The target was a serine aminopeptidase S33 domain-containing protein from the flowering plant group Pentapetalae, possibly represented here by one domain.

Target sequence: MGTATSTMAAKLAFFPPNPPSYTVVTDESTGKMRISAEMMRHRRDEEIEVVKIMTRRGNEIVGMYIKHPTAKLTVLYSHGNATDIGQMFIIYNELSHHLNVNLMGYDYSGYGRSSGKPSEQETYADIEAAYNWLRETCGTKDERIILYGQSVGSGPSLELASRLPRLRALVLHSPFLSGLRVMYHVKHSFWFDIFKNIEKIQLVDCPVLVIHGTDDKVVDISHGKQLWELSKEKYEPLWLKGGSHCNLEMFPEYLPHLRKFIGAIEKLPVPQFRRHSVSDDHKKDKQQLDPKKSSSWIGSRHSTECVTSRDNSRKMNIGHRSGKARNSTDSFDRARNSFDRLGEMVRSVRLCNVDCVKNAVAEA

Starting design, a 74-residue minibinder: GFEEELYNIVFFEGDSDDDNDEEYVRRKMFLFQFLMGLFEENSEGMSEKEKRKGFKEMARVARRIKRQIKESLQ

Folding the sequences together gives this model.
């Protein structure tokens, strides 16, 4: 039973930052949680709701919900490998601001201050927990949700999108066809593979935007191109010339293309199926899973445990980050002209630390 | 068992005495551990007959990947 989630495969596939980039701090007078991280120094805390959410697999994940005053849509963002929401915050904030969306970020099991250990199946339960929180606590309808999956986050995003016929849209940022296809040169689907996105993309009914760099040495652009070709409802893809695995946000085309996408999907009719009644929707079946347990806004025991985990470990390795993000972001002058604020902030943020995964796979 | 069979495929089949380079051995160890972990995780709940059938497919994949690794180091 304990071997059901092979720890060896997980150790080779997932690289959560160690130590986490943030702590969860609870205000003693109000009981409200916030994230304490280096990159959050220029933030208004009242626009961010930090939550702890129980998954159907028994883990507690940390989520960060950024509210935008005029938002019509909500992005549920599944981040890449080798990062956590503390490191991602600057990007989340810039996306919410520039796209006029609410944004929910969360850490997978085993990442950041989320409990448990990471695995493919845990990521599916993790995104579902965050999704249910949006549905049940915020009242957000599927037709107002955009799933955004970056790199490894494309796995949970595609899996969830394949089960949501009313989803507004799906964005795939540096996605891959499957785990084995990233690590080795294999052409076929195999039963033992993980994150088999290639099998799920044809089940997605909503518009799909794919963003991929032409010089991505971690996940070849052919992965993104094939996922786009297989998608049923295509939006104009963004193939970023010169883009790598970790630097796409620095390109001047990035935000305008996303803004155009969001503007276009806002104008589409509400997704419809055989019948309008949602009583037979499989999302209703998930609501039978006790939403109070998964949303834990009354989770005072988790708040107490978060207080005990307020250890400040940020000094341990924040400066230890790989030089890829630091050096790469400085060389992209185009971002300064069109997205100066985003470019400057990304230079201080590690968007993904993919080098250790790439080196392990390439040399294996 | 399956573990021993995969070990033989990855570390012995198709290798000569000259195939003892440290980098090659390290890449074979990673391949073995990764595929064994995937097999264990994803074969949960299968009958022994189903596991045997699935293992044969994985063994073919392991052999092909091993050849790719060897070629890439030359």
């Amino acid at each position: 039973m304990g071997t059901a989630t092979s720890t060896m495969a997980a150790k080779l596939a997932f690289f959560p930052p160690n130590p986490p980039s943030y702590t969860v701090v609870t205000d003693e007078s109000t009981g409200k949680m916030r994230i304490s991280a280096e990159m959050m120094r220029h933030r208004r805390d009242e626009e961010i709701e930090v939550v702890k959410i129980m998954t159907r697999r028994g883990n507690e994940i940390v989520g960060m919900y950024i509210k935008h005053p005029t938002a019509k849509l909500t992005v549920l963002y599944s981040h890449g490998n080798a990062t956590d929401i503390g490191q991602m915050f600057i990007i989340y904030n810039e996306l919410s601001h520039h796209l006029n969306v609410n944004l929910m970020g969360y850490d997978y099991s085993g990442y950041g201050r989320s409990s448990g250990k990471p695995s493919e199946q845990e990521t599916y339960a993790d995104i579902e927990a965050a999704y249910n929180w949006l549905r049940e606590t915020c009242g957000t309808k599927d037709e107002r949700i955009i799933l955004y999956g970056q790199s490894v986050g494309s796995g949970p995003s595609l899996e969830l999108a394949s089960r949501l016929p009313r989803l507004r849209a799906l964005v795939l940022h540096s996605p891959f066809l499957s785990g084995l296809r990233v690590m080795y040169h294999v052409k076929h689907s195999f039963w033992f593979d993980i994150f088999k996105n290639i099998e799920k993309i044809q089940l997605v009914d909503c518009p799909v935007l794919v963003i991929h760099g032409t010089d991505d040495k971690v996940v070849d652009i052919s992965h993104g191109k094939q996922l786009w070709e297989l998608s049923k409802e295509k939006y104009e893809p963004l193939w970023l010339k010169g883009g790598s695995h970790c630097n796409l946000e620095m390109f001047p085309e990035y935000l305008p293309h996303l803004r155009k996408f969001i503007g276009a999907i806002e104008k589409l009719p509400v997704p419809q199926f055989r019948r309008h009644s949602v009583s037979d929707d499989h999302k209703k079946d998930k609501q039978q899973l006790d939403p109070k347990k998964s949303s834990s806004w009354i989770g005072s025991r988790h708040s107490t445990e978060c207080v005990t985990s307020r250890d400040n470990s940020r000094k341990m390795n924040i400066g230890h980050r790989s030089g890829k993000a630091r050096n790469s972001t400085d060389s992209f002058d185009r971002a300064r002209n069109s997205f100066d604020r985003l470019g400057e902030m990304v230079r201080s943020v590690r968007l993904c630390n993919v080098d250790c995964v790439k080196n392990a796979v390439a040399e294996a | 068992g399956f573990e021993e069979e995969l070990y033989n495929i990855v570390f012995f089949e198709g290798d000569s005495d000259d195939d003892n380079d440290e980098e090659y051995v390290r890449r074979k160890m990673f391949l073995f551990q990764f595929l064994m972990g995937l097999f264990e995780e994803n074969s949960e709940g299968m009958s022994e007959k189903e596991k045997r059938k699935g293992f044969k497919e994985m063994a073919r994949v392991a052999r092909r990947i091993k050849r790719q690794i060897k070629e890439s180091l030359q």

The site was largely hydrophobic, combining the target's helical residues Met8, Leu12 and Met183 with loop residues including the aromatic Tyr184, Phe190, Trp191 and Phe192. The binder lay against it with its second and third helices. All structures were computed, and each change in binding reflected how a predictive model rated the interface, not a measurement.

## Variant 1: E23K/F30T

E23K/F30T greatly reduced predicted binding relative to the starting design. In the binder's second helix, Glu23 had made no consistent target contact, while Phe30 had rested against the target's Leu12 and Ala364. The variant could not be placed reliably. Trading a broad ring for a small, polar threonine was the likelier cause, although the charge reversal was not tested separately.

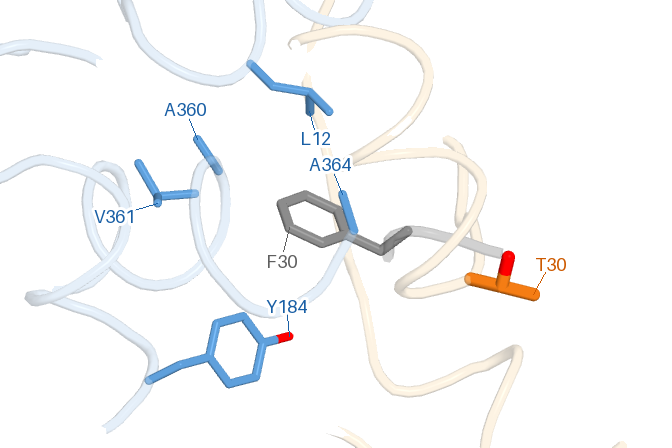
F30T near target Leu12, Tyr184 and Ala364, with the old side chain in gray, the new one in orange and target residues in blue. Dashes in these pictures mark polar contacts in a single prediction; a bond that most other predictions lack is treated as absent in the text.

## Variant 2: R27F

R27F was far inferior to the start by the score. Arg27, in the binder's second helix, had touched the target's Ala364, and with phenylalanine there the binding arrangement became uncertain. A rigid, uncharged ring may have been a poor replacement for a flexible side chain that can touch the target while keeping its tip in water.

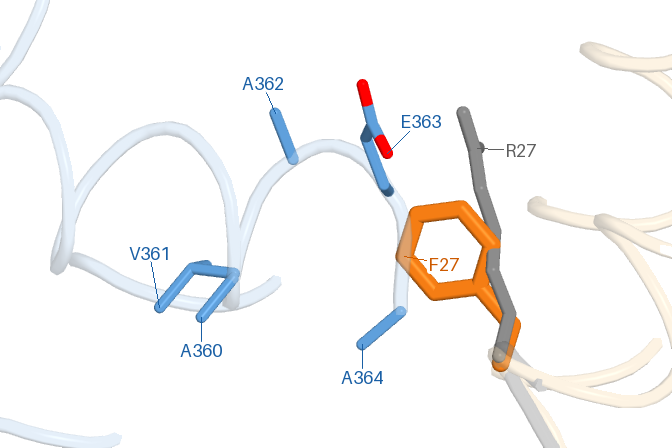
R27F overlaid on the earlier pose, beside target residues Ala360 to Ala364.

## Variant 3: F39D/V61E

With F39D/V61E, predicted binding fell sharply below that of the start. Phe39 in the binder's second helix had met the target's Trp191, and Val61 in the third had met Phe190 and Phe192. No dependable complex emerged. Burying carboxylates against aromatic rings strips away their water without offering a countercharge, so either substitution could have been responsible.

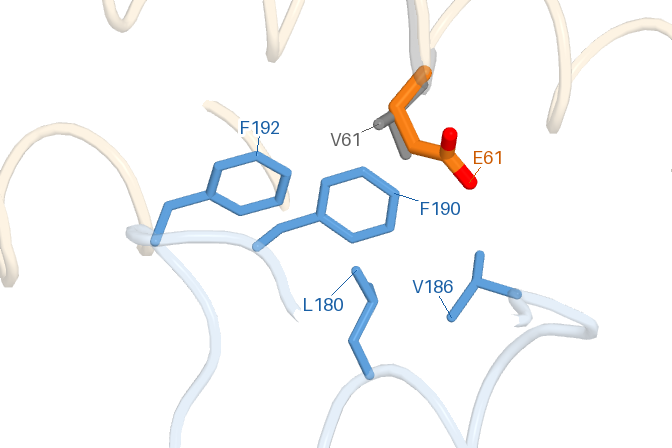
V61E superimposed on the earlier pose, with target Leu180, Val186, Phe190 and Phe192.

## Variant 4: L38I/E57D

L38I/E57D scored far below the start. The binder's Leu38, in the second helix, had lain against target Phe192, and its Glu57, in the third, against Phe190. The variant's position on the target was uncertain. Both substitutions preserved chemical character, but isoleucine branches closer to the backbone and aspartate is one carbon shorter, suggesting that shape or reach mattered.

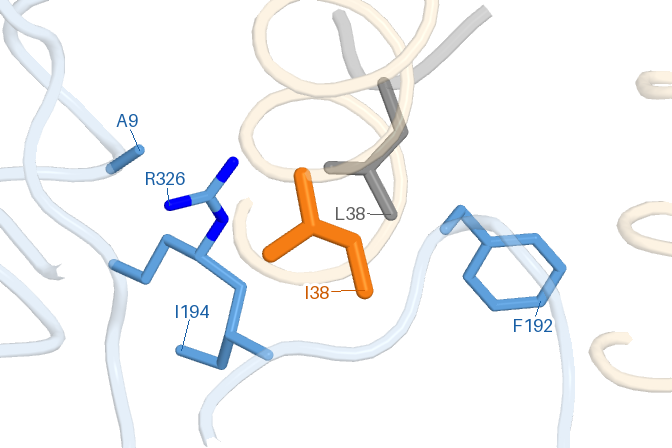
L38I with target Ala9, Phe192, Ile194 and Arg326.

## Variant 5: M58V

M58V improved predicted binding and became the current lead. At this position in the binder's third helix, methionine and valine both contacted the target's Phe192, so no new partner explained the gain. The compact valine may have fitted beside the ring with less flexibility to lose.

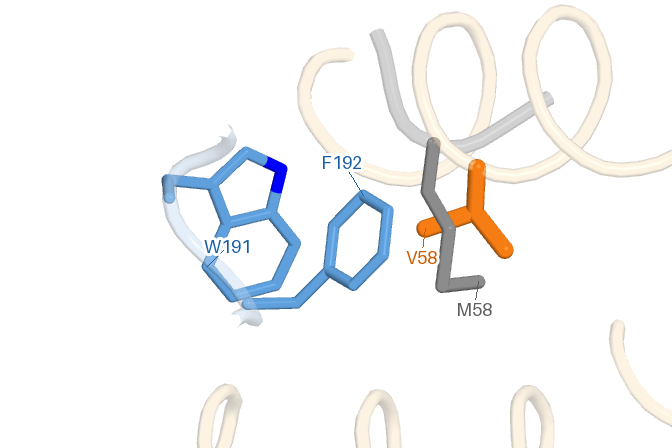
M58V beside target Trp191 and Phe192.

## Variant 6: Q33V/L38V

Adding Q33V/L38V to the current lead reduced predicted binding. In the binder's second helix, Val33 kept glutamine's contact with target Met8 and added Ala9 and Leu12, while Val38 met Phe192 and Ile194 as leucine had. Elsewhere, binder Phe30 gained target Val361, but binder Phe34 lost Leu12 and binder Ile65 lost Val186. The new contacts apparently did not repay the disturbed packing, though neither substitution could be blamed alone.

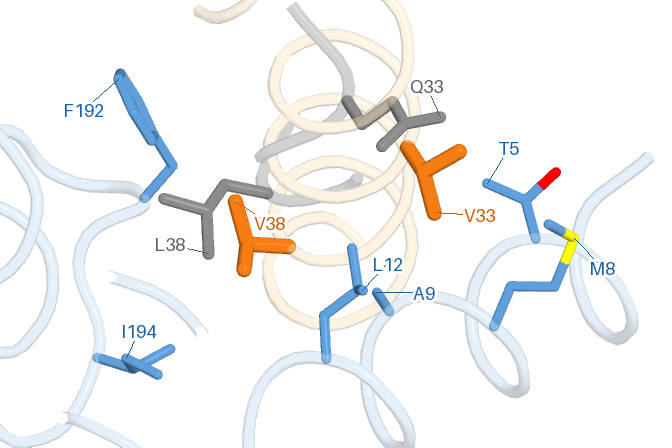
Q33V/L38V with target Met8, Ala9, Leu12, Phe192 and Ile194.

## Variant 7: F34S

By the score, F34S was inferior to the current lead. From the second helix, binder Phe34 had spanned the target's Leu12, Leu180, Met183 and Tyr184, whereas serine reached only Met183. The binder shifted, bringing its Phe30 onto target Tyr184, its Leu35 onto Phe192, and its Arg64 near the similarly charged Lys187. Lost hydrophobic coverage, perhaps compounded by repulsion, was a plausible explanation.

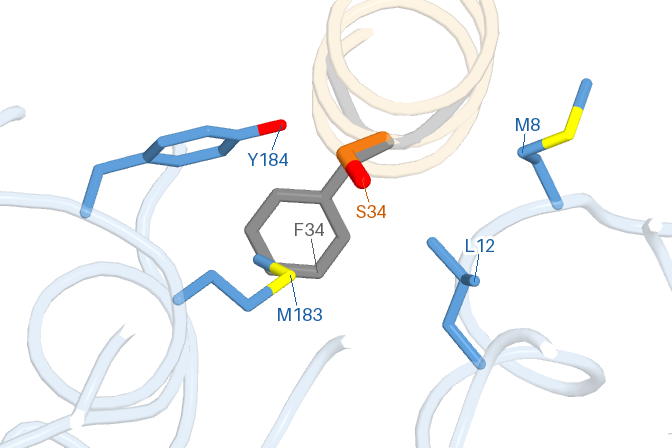
F34S near target Met8, Leu12, Met183 and Tyr184, with the old binder overlaid on the new pose.

## Variant 8: F11M/F34Y

F11M/F34Y was superior by the score, and both substitutions joined M58V in the current lead. Position 11, in the binder's first helix, had no lasting target contact before or after. Tyr34 kept all four of phenylalanine's partners, and binder Glu57 gained contact with target Trp191. Tyrosine, which retains the ring and adds a hydroxyl, was better placed to matter, but its effect was not isolated.

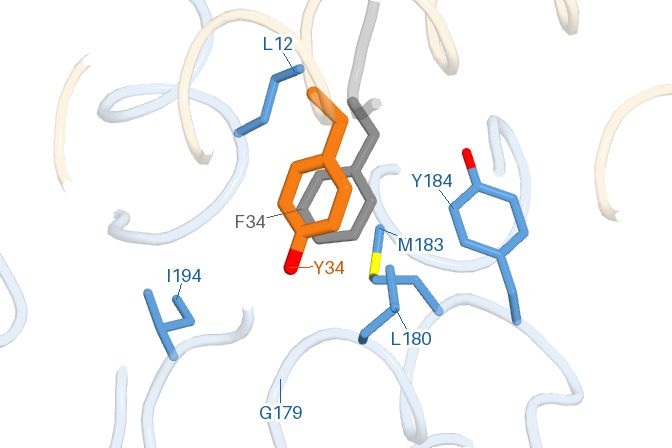
F34Y among target Leu12, Gly179, Leu180, Met183 and Tyr184.

## Variant 9: S43L

Predicted binding dropped steeply when S43L was added to the current lead. Ser43, late in the binder's second helix, had sat against target Trp191, and the leucine variant found no convincing placement. There may have been room beside the indole ring for only a small side chain.

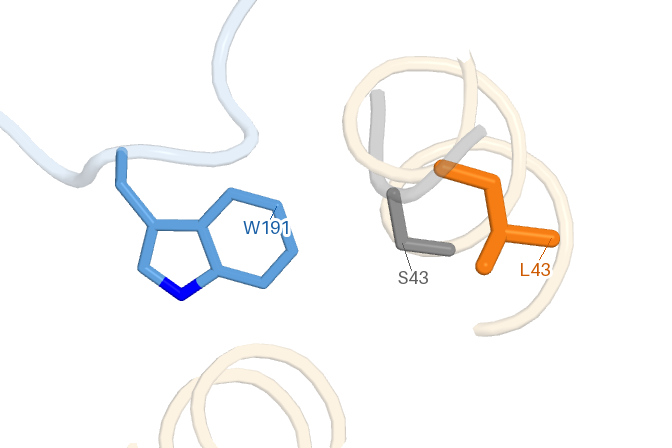
S43L overlaid on the earlier pose, next to target Trp191.

## Variant 10: L38I

L38I alone was far inferior to the current lead by the score. Isoleucine retained target Phe192 and Ile194 and added Leu180, while binder Asn42 gained a hydrogen bond to the Asp193 backbone. However, the binder's Arg26 lost target Glu363, its Tyr34 lost Leu12, and its Gln68 lost a hydrogen bond to the His185 backbone. Branching near the backbone may have altered how the helix sat, consistent with both earlier variants at this position.

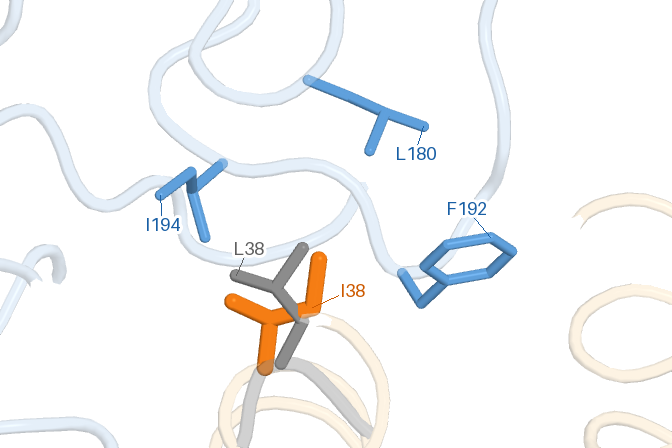
L38I with target Leu180, Phe192 and Ile194, the old binder superimposed on the new pose.

## Variant 11: E57M

E57M left predicted binding greatly reduced against the current lead. Binder Glu57 had lain along the target's Phe190 and Trp191, and with methionine the complex was no longer reliably defined. Glutamate may have suited this spot by offering carbon atoms to the rings and a charged end to the solvent.

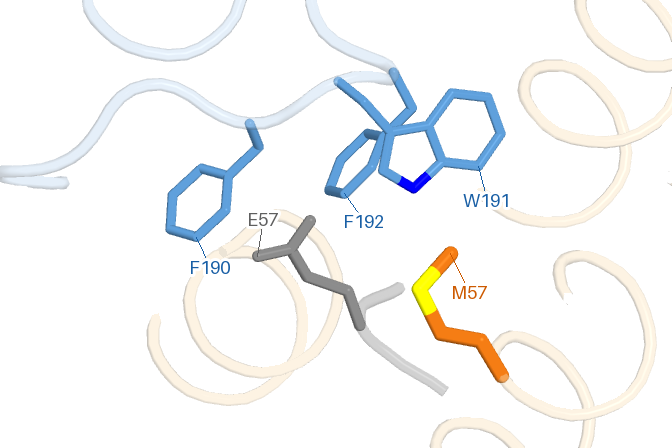
E57M placed on the earlier pose, with target Phe190, Trp191 and Phe192.

## Variant 12: N42W/S43Y

N42W/S43Y ranked far beneath the current lead. In the binder's second helix, Trp42 still touched target Trp191 and Phe192 but lacked asparagine's hydrogen bond to the Phe192 backbone. Tyr43 lost serine's contact with Trp191. The backbone of binder Gly54 also lost its hydrogen bond to Trp191, and binder Phe30 left Glu363 and Ala364. Together, the two large rings probably crowded the target loop.

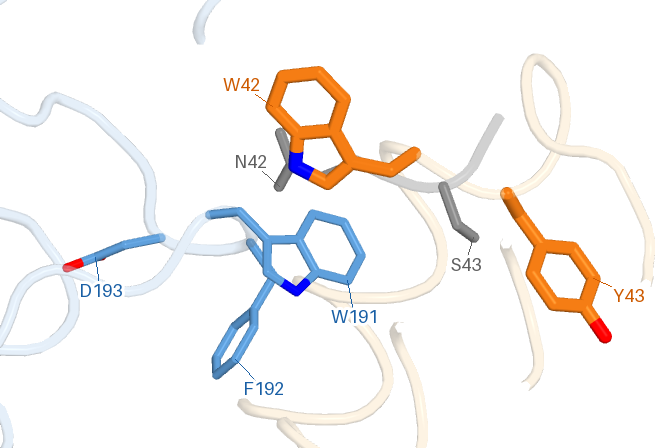
N42W/S43Y near target Trp191, Phe192 and Asp193, with the old binder aligned to the new pose.

## Variant 13: E41A/N42K

Predicted binding improved with E41A/N42K, and both were carried into the current lead. In the binder's second helix, Glu41 had only grazed target Ser119, and alanine made no regular contact. Lys42 kept asparagine's packing against Trp191 and Phe192, added Ile194, and hydrogen bonded to the backbone of Asp193 instead of Phe192. It also formed a salt bridge with target Glu120. Lysine's long stem and positive tip offered a reasonable explanation, though removing the neighbouring negative charge could also have helped.

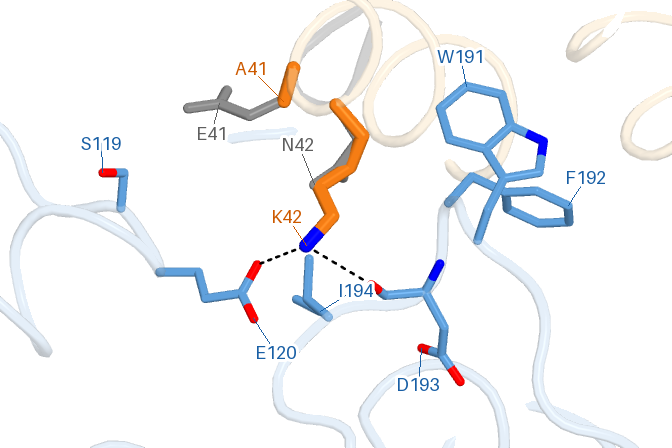
E41A/N42K with target Ser119, Glu120 and Trp191 through Ile194.

## Variant 14: E3P/E57K

E3P/E57K was much inferior to the current lead by the score. Proline removed a marginal contact between Glu3, in the binder's first helix, and target Thr5. Lys57 lost glutamate's contacts with target Phe190 and Trp191. This fitted a preference for glutamate at position 57, but proline might also have disturbed the first helix.

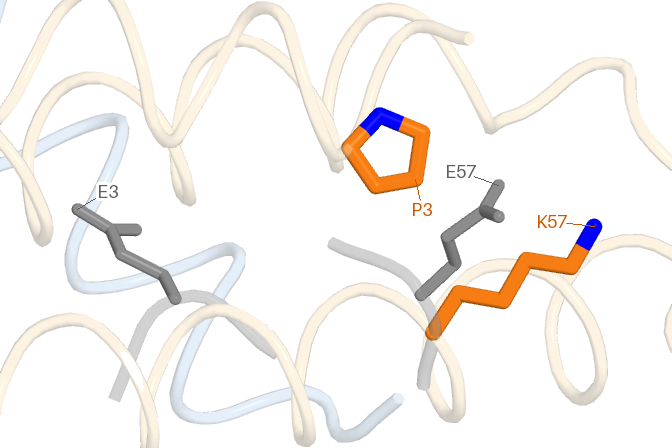
E3P/E57K with the old binder overlaid on the new pose and no target residue near enough to draw.

## The final design and what the target favored

The best design carried F11M/F34Y/E41A/N42K/M58V. It was far superior to the start by the score, with a confidently predicted interface.

Final sequence: GFEEELYNIVMFEGDSDDDNDEEYVRRKMFLFQYLMGLFEAKSEGMSEKEKRKGFKEVARVARRIKRQIKESLQ

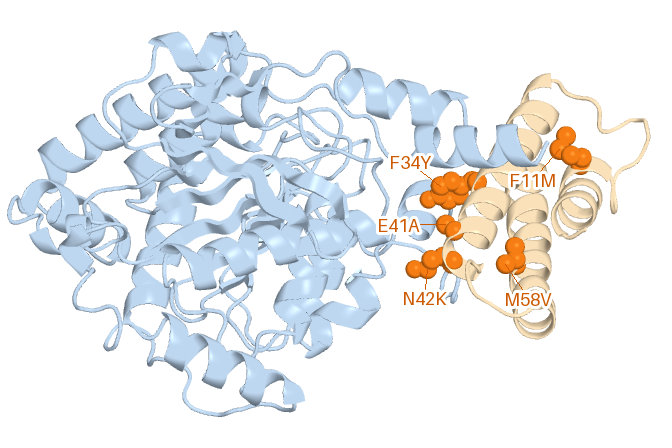
The final complex, with the target in pale blue, the binder in pale orange and side chains differing from the start as orange spheres.

Along the binder's second helix, the predictions favored aromatic rings at positions 30 and 34, over the target's Leu12 and Met183. In the final model, Tyr34 also hydrogen bonded to the target's Gly179 backbone. Around the target loop from Phe190 to Ile194, they favored closely fitted hydrophobic side chains: leucine at 38, phenylalanine at 39 and valines at 58 and 61. The preferred polar residues were a small serine at 43, glutamate at 57 and, alongside Ala41, a lysine at 42 that reached target Glu120. The binder's Gly54, Ile65 and Gln68 contributed contacts but were never varied.

The predictions disfavored isoleucine at 38, serine at 34, bulk at 43, phenylalanine at 27 and every replacement tried for Glu57. Paired substitutions also cautioned against threonine at 30, valine at 38, tryptophan at 42 and acidic residues at 39 and 61.